# Substitutions in a minibinder against a polyketide cyclase/dehydrase

The target is a bacterial polyketide cyclase/dehydrase.

Target sequence: MATIYRDIEIDCSLDKAWDQLRDFGNAARLFAGVLVDCQEASGERTVTFNNGYVVQEQLVSLDEEKCRLAYTVVNGDFAHHSASMQMLPSAGGVKFVWISDFLPHEATQRVEPLVEAGCQAIKRFLESL

Starting binder sequence: SRALEEPLQKFKRREGSFQEIAIEIFEAAKRLAEETGDPAGALAEARKYIPLLLKESKRQAAQ

Backbone model:
């Protein structure tokens, strides 16, 4: 099954959390330790992981009212890819929700650890503000 | 650095995939960081090669 869903509670105000997430080029700060670089132009970001793996992602939707962004991987690593990140109000902070849908199903082994590590990284970054 | 340039030249010769070359560049940067004692400088140099790889990848695809 090639859908990965993760959420995590973060001790950060919604406004602060969304302000950081909505900046598509901000990924190397948000996901420090997982990503070592992010270069963004015109709604496309090129992110480099700490092992040198490079991914290009196109912003699909930025919804200010719902605090949600959606993006897709465009550099040929997937036959299909769609993902979203959203900040939802939660008691004492926010719930960060990350959903990735993709093909081939075998990519799950590669993607799942990155999503797990990414959730921990964004929590660390936002709680340090 | 010559060590970070060599993987790009391999890619131009079609002697590796984009991802293989990108990984080679960052592995070479790790070695450079150890040799120089400057991991931030080595990383900064390696990042300059990502746009060059992307440009070359587009050039090869157009052929």
């Amino acid at each position: 099954m090639a859908t990965i869903y993760r959420d995590i509670e973060i001790d950060c105000s919604l406004d602060k959390a969304w302000d950081q997430l909505r900046d598509f080029g901000n990924a190397a700060r948000l996901f420090a330790g997982v990503l070592v670089d992010c270069q963004e132009a015109s709604g496309e970001r090129t992110v480099t992981f700490n092992n040198g793996y490079v991914v290009q992602e196109q912003l699909v939707s930025l919804d200010e009212e719902k605090c949600r962004l959606a993006y897709t991987v465009v550099n040929g690593d997937f036959a299909h890819h769609s993902a979203s990140m959203q900040m939802l109000p939660s008691a004492g902070g926010v719930k960060f929700v990350w959903i990735s849908d993709f093909l081939p199903h075998e990519a799950t082994q590669r993607v799942e650890p990155l999503v797990e590590a990414g959730c921990q990284a964004i929590k660390r970054f936002l709680e340090s503000l | 650095s010559r060590a970070l340039e060599e993987p790009l030249q391999k890619f131009k010769r079609r002697e590796g995939s984009f991802q293989e070359i990108a990984i080679e560049i960052f592995e070479a940067a790790k070695r450079l960081a150890e040799e120089t004692g400057d991991p931030a400088g080595a990383l900064a140099e390696a990042r300059k090669y990502i746009p060059l790889l992307l440009k070359e990848s587009k050039r090869q695809a157009a052929q």

All structures and binding outcomes described here are computed predictions, not measurements.

## The binder's helices and the target's strands

Mutant 1. With the starting binder as the parent, does combining F18W, L43A and I50V help or hurt?

Result: It is predicted to hurt. In the parent, Phe18 on helix 2 and Ile50 on helix 3 both rest against target Val54, while Leu43 meets target Val36. The mutant cannot be placed reliably on the target. Enlarging one hydrophobic side chain while shrinking two others may spoil the fit, though their effects cannot be separated.

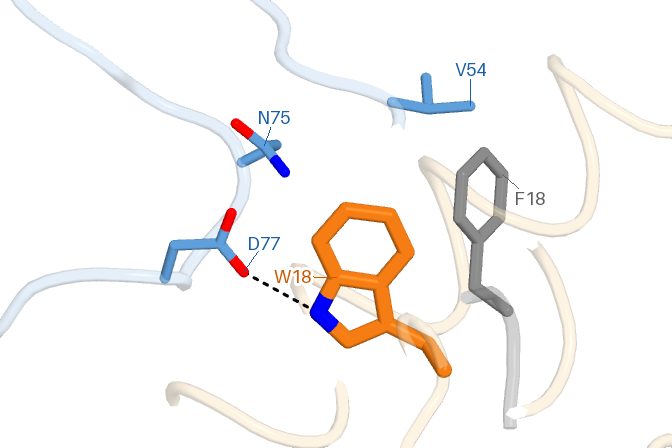
F18W near target Val54, Asn75 and Asp77, with the old side chain gray, the new one orange and target residues blue. Only one of the repeated predictions is pictured each time, with dashes for its possible hydrogen bonds; the text goes by what most predictions agree on, which may be fewer bonds.

Mutant 2. Do A22L, I23V and R47W cost us anything in binding?

Result: Yes, predicted binding weakens. The parent's Ala22 and Ile23 graze the strand around target Gly52, and its Arg47 forms a salt bridge with target Asp37. Tryptophan cannot keep that charge pairing, and leucine may crowd the strand, but the mutant has no dependable bound structure to confirm either idea.

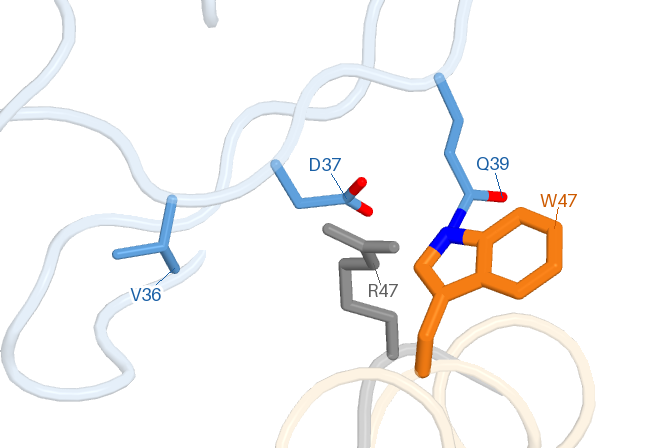
R47W overlaid on the parent's pose, beside target Val36, Asp37 and Gln39.

Mutant 3. Would ordering S1N, R14G and I23P together give me a better binder?

Result: No, a worse binder is expected. Binder Ser1 and Arg14 lie in loops without lasting target contact, and Ile23 only brushes target Asn51, Gly52 and Tyr53. Proline lacks the backbone NH that a helix uses for hydrogen bonding, so a disturbed helix 2 could explain why no clear binding mode emerges.

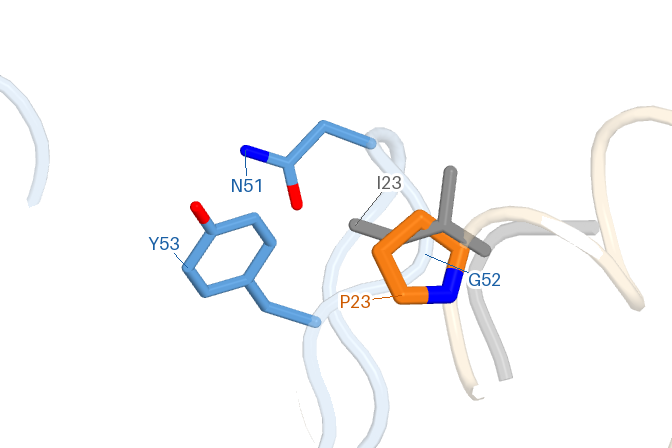
I23P beside target Asn51, Gly52 and Tyr53.

Mutant 4. Would the Q19W, K30S, L43V mutant hurt the binder's grip?

Result: Yes, it would weaken modelled binding. Binder Gln19 lies against target Tyr53 and hydrogen-bonds to the backbone of target Val54, an arrangement that bulky tryptophan is unlikely to reproduce. The other substitutions shorten binder Lys30, which skims target Asn50 and Asn51, and binder Leu43. Any of them could contribute to the mutant's uncertain placement.

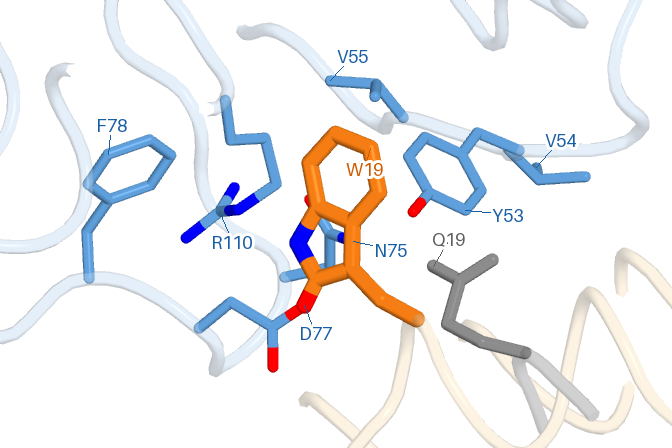
Q19W with nearby target residues, including Tyr53, Val54, Phe78 and Arg110.

Mutant 5. What is the verdict on Q19M, R47V and L54Q: a help, a hindrance or neither?

Result: A predicted hindrance. Methionine lacks the hydrogen-bonding amide of binder Gln19, valine removes the charge facing target Asp37, and glutamine replaces a nonpolar leucine that sits against target Thr46. No trustworthy complex emerges, and the blame cannot be divided.

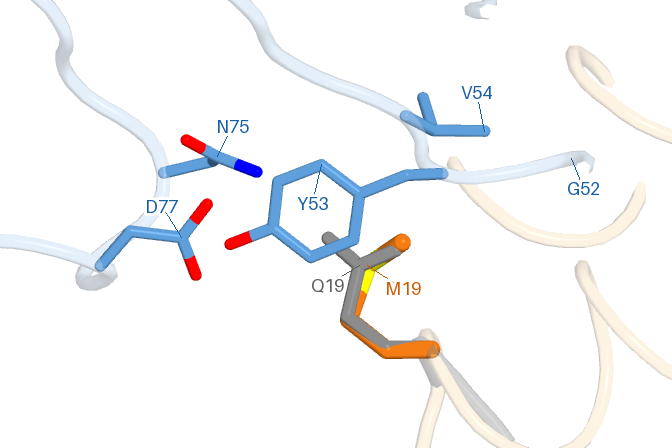
Q19M overlaid on the parent's pose, near target Gly52, Tyr53 and Val54.

Mutant 6. Is L43Y, on helix 3, an upgrade?

Result: No, a computed downgrade. Binder Leu43 makes an aliphatic contact with target Val36, and tyrosine alone is enough to leave the binding mode unresolved. Its larger, rigid ring and polar hydroxyl may suit this small hydrophobic spot poorly.

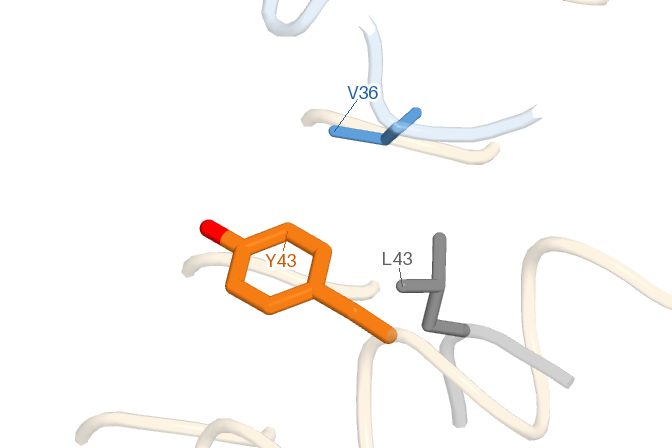
L43Y beside target Val36.

Mutant 7. Do K12R, S17G and I23P together help or hurt?

Result: They hurt predicted binding. Neither binder Lys12 in helix 1 nor Ser17 in the following loop steadily engages the target. As in mutant 3, proline enters helix 2 and the binder finds no convincing position. The repetition points toward proline, although neither mutant isolates it.

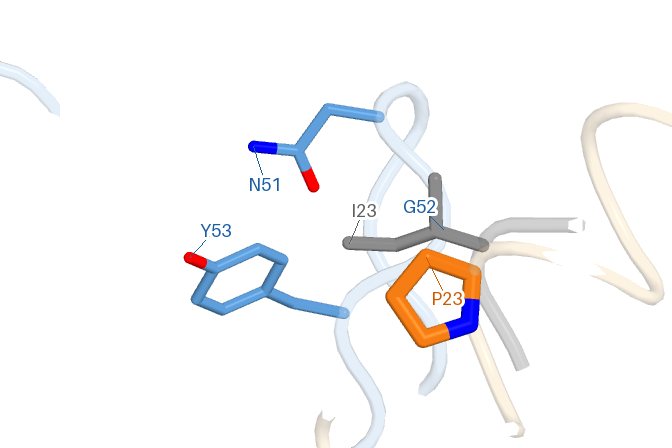
I23P with target Asn51, Gly52 and Tyr53.

Mutant 8. Does Q19L alone cost us anything in binding?

Result: Yes, some binding is predicted to be lost. Leucine is close to glutamine in size and could plausibly still cover target Tyr53, but its side chain cannot hydrogen-bond to the backbone of target Val54. The mutant's placement becomes unreliable, suggesting that this stretch of strand needs a polar partner.

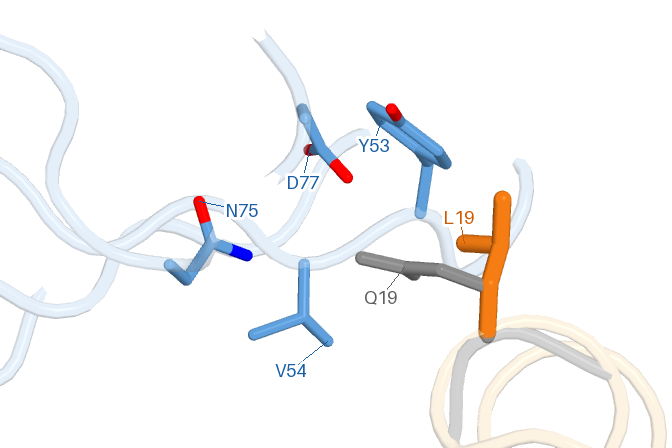
Q19L overlaid on the parent's pose, near target Tyr53, Val54, Asn75 and Asp77.

## Around target Thr46, Asp37 and Gly52

Mutant 9. Would ordering L8F, I23K and L54I give me a better binder than I have now?

Result: No, a roughly equivalent binder is predicted. Binder position 8 has no lasting target contact either way. Lys23 still brushes target Asn51 and Gly52, though no longer Tyr53, and binder Ile54 meets target Thr46 as leucine does. A conservative hydrophobic swap and a charge at a lightly engaged position seem tolerated together. The parent stays.

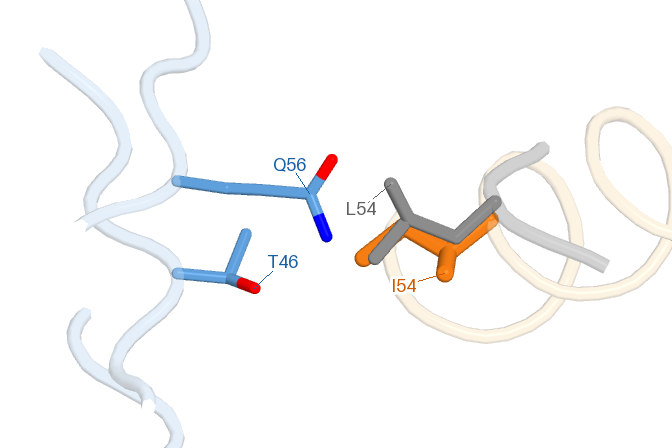
L54I beside target Thr46 and Gln56.

Mutant 10. Would R47A hurt the binder's grip on the target?

Result: No, predicted binding holds about steady. The salt bridge and packing with target Asp37 disappear, and binder Ala47 only just reaches target Val36. Meanwhile, binder Phe26 gains contact with target Asn50. Either this compensates or the salt bridge is worth little, as is common when water competes for the charges. The parent keeps Arg47.

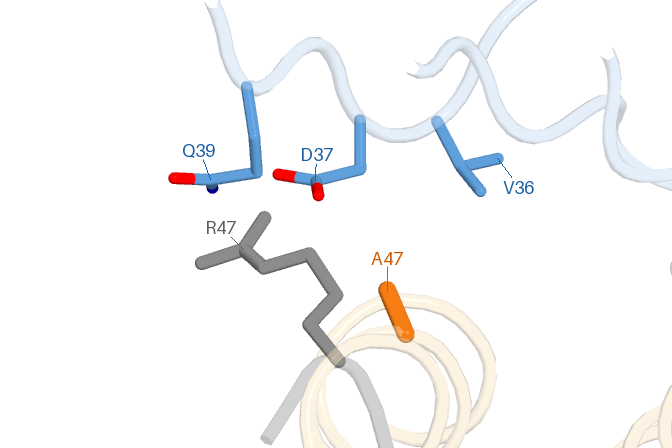
R47A near target Val36, Asp37 and Gln39.

Mutant 11. Are F18Q, L43K and L54V together a help, a hindrance or neither?

Result: A hindrance, according to the prediction. Polar side chains replace the binder's hydrophobic partners for target Val54 and Val36, and its partner for target Thr46 gets shorter. Reduced nonpolar contact is a reasonable explanation for the lack of a well-defined complex.

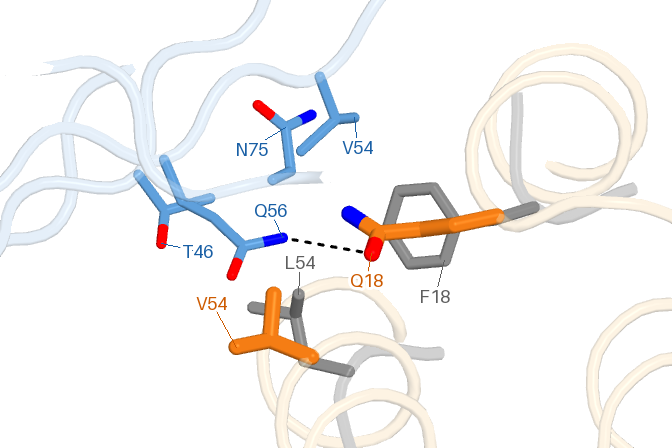
L54V and F18Q with target Thr46, Val54, Gln56 and Asn75.

Mutant 12. Is A22T, on helix 2, an upgrade?

Result: Yes, a predicted upgrade. Binder Ala22 scarcely reaches target Gly52 and Val54, whereas threonine hydrogen-bonds to the Gly52 backbone and nestles against Val54. With both a hydroxyl and a methyl group, it appears to suit a site where available backbone adjoins a hydrophobic side chain. This mutant becomes the parent.

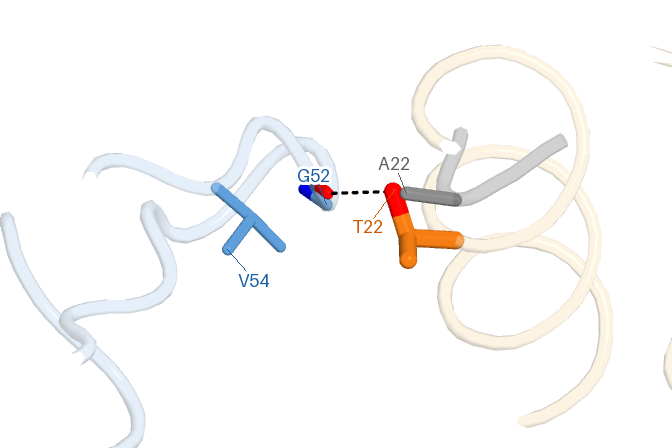
A22T beside target Gly52 and Val54.

Mutant 13. Does L43R cost this parent anything in binding?

Result: Yes, predicted binding falls sharply. A long, charged side chain replaces the leucine against target Val36, and the binder no longer docks convincingly. Valine offers that charge no partner. Together with L43Y, this suggests that leucine's shape and nonpolar character suit the site.

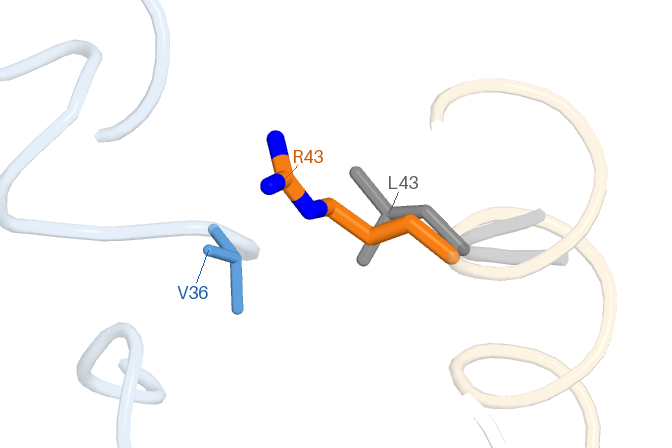
L43R overlaid on the parent's pose, beside target Val36.

## The target's surface from Thr48 to Val54

Mutant 14. Would ordering T22A, E27Q and A46Y give me a better binder?

Result: Yes, a far better binder is predicted, and it becomes the parent. On helix 3, Ala46 has no steady target contact, but Tyr46 lies against target Thr48 and hydrogen-bonds to it. Binder Ala22 gives up the bond to target Gly52 while staying against Val54, and binder position 27 remains unengaged.

Elsewhere, binder Ile23 now presses on target Tyr53, and binder Phe26 on target Asn50 and Asn51. Binder Leu43 loses its packing with target Val36, as does Arg47 with target Asp37, though the salt bridge survives. Tyrosine is the likeliest source of the gain, since its ring and hydroxyl complement threonine's mixed character, but no mutant isolates it.

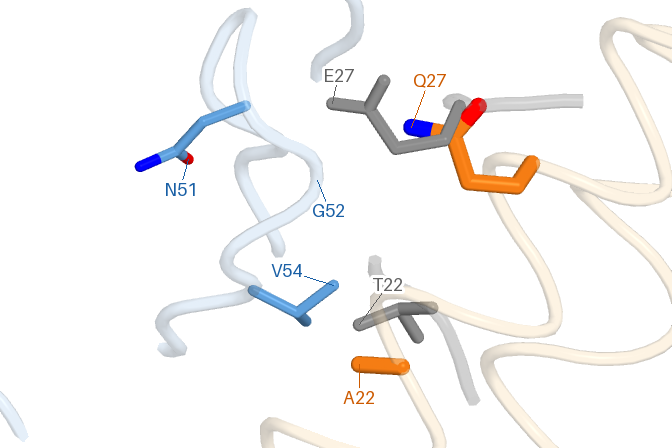
T22A and E27Q with target Asn51, Gly52 and Val54.

Mutant 15. Would I23F hurt the binder's grip?

Result: Yes, it is expected to weaken binding. The parent's Ile23 fits against target Gly52 and Tyr53, whereas phenylalanine merely skims Asn51 and Gly52. Binder Phe26 also leaves target Val36, while binder Leu43 and Arg47 settle against target Asp37. The larger ring may shift the binder into a poorer fit.

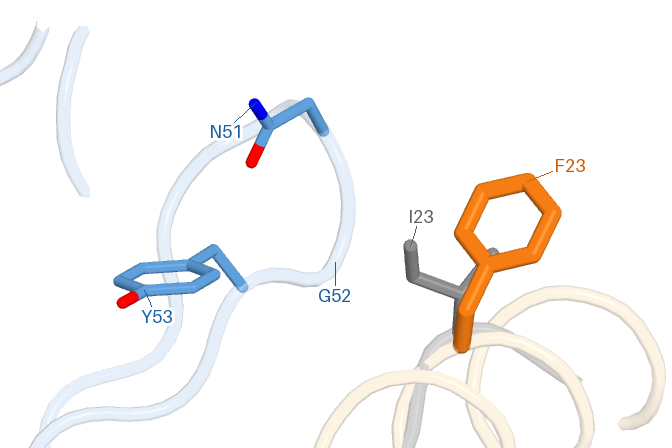
I23F beside target Asn51, Gly52 and Tyr53.

Mutant 16. What is the verdict on F18N: a help, a hindrance or neither?

Result: A large hindrance to predicted binding. Binder Phe18 covers target Val54, and with small, polar asparagine in its place no credible bound arrangement remains. This single substitution suggests that hydrophobic cover here is central to the interface.

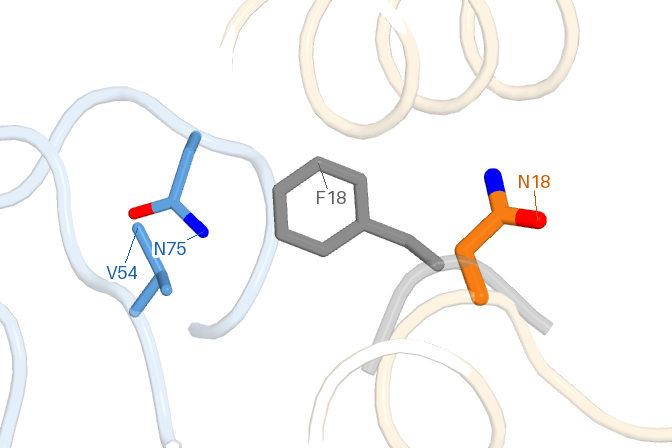
F18N near target Val54 and Asn75.

Mutant 17. Is the combination of I23K, Y46W and K58R an upgrade?

Result: No, a steep computed downgrade. Binder Trp46 lies against target Thr48 and Asp37 but lacks tyrosine's hydrogen bond. Lys23 only grazes target Asn51 and Gly52, giving up isoleucine's closer fit. Arg58 keeps a faint contact with target Gln56 but not Glu44. Binder Phe26 also loses target Thr48, and Arg47 loses target Gln39.

Aromatic bulk alone may be insufficient at position 46. However, I23K could also matter: it is tolerated in mutant 9, but this parent makes more use of Ile23.

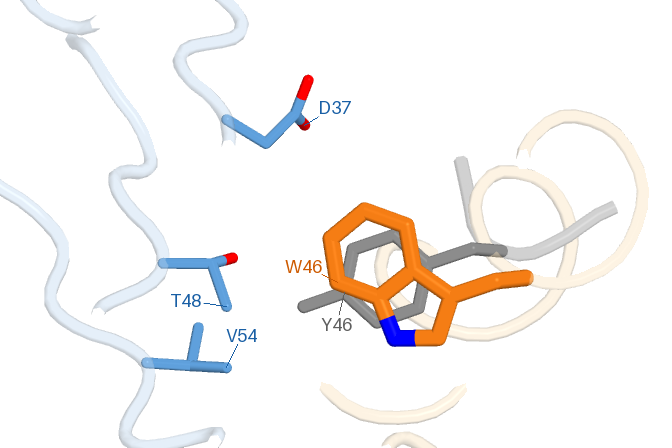
Y46W with target Asp37, Thr48 and Val54.

Mutant 18. Do Q19M, F26Q and Y46Q together help or hurt?

Result: They hurt predicted binding badly. The parent's Phe26 spreads across target Val36, Thr48, Asn50, Asn51 and Gly52, and its Tyr46 also holds target Thr48. Both rings are removed, along with the Gln19 amide that bonds to the target's backbone. The binder cannot be positioned with any certainty, and each substitution's share is unknown.

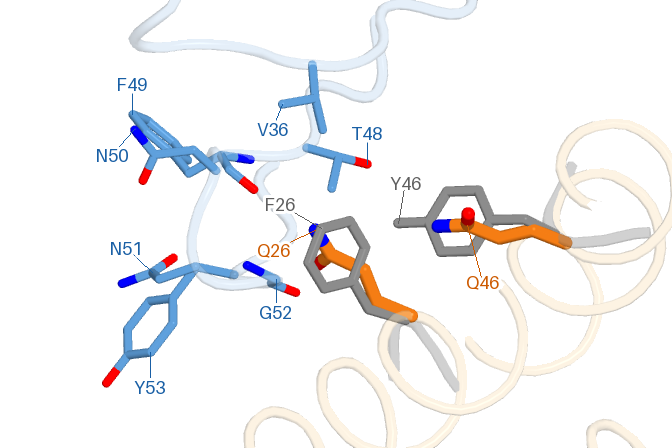
F26Q and Y46Q overlaid on the parent's pose, near target Val36, Thr48, Asn50, Asn51 and Gly52.

## The interface as a whole

The best design is mutant 14, which has a confidently modelled interface and is predicted to bind far better than the start. Because position 22 returns to alanine, it differs from the starting binder only by E27Q and A46Y.

Final binder sequence: SRALEEPLQKFKRREGSFQEIAIEIFQAAKRLAEETGDPAGALAEYRKYIPLLLKESKRQAAQ

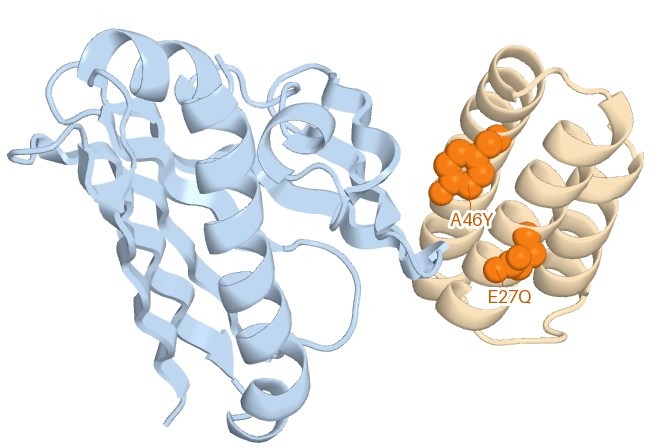
The final complex, with the target pale blue, the binder pale orange and the side chains that differ from the start as orange spheres.

The predictions favor a binder that lays hydrophobic side chains across the target's strands and adds well-placed hydrogen bonds. On helix 2, that means Phe18 over target Val54, the Gln19 amide at that residue's backbone, Ile23 against target Gly52 and Tyr53, and the Phe26 ring over target Thr48 and the adjoining loop. Small residues suit position 22: threonine helps the starting design but is untested alongside Tyr46.

On helix 3, the favored design offers Tyr46 to target Thr48, with aliphatic Ile50 against target Val54 and Leu54 against target Thr46 and Gln56. The salt bridge from binder Arg47 appears dispensable, at least in the starting design.

The predictions argue against a small polar residue at binder position 18, leucine at 19, phenylalanine at 23, and tyrosine or arginine at 43, although Leu43 is only varied in parents where it meets target Val36. On the weaker evidence of combined substitutions, they also discourage proline in helix 2 and replacing Phe26 or Tyr46.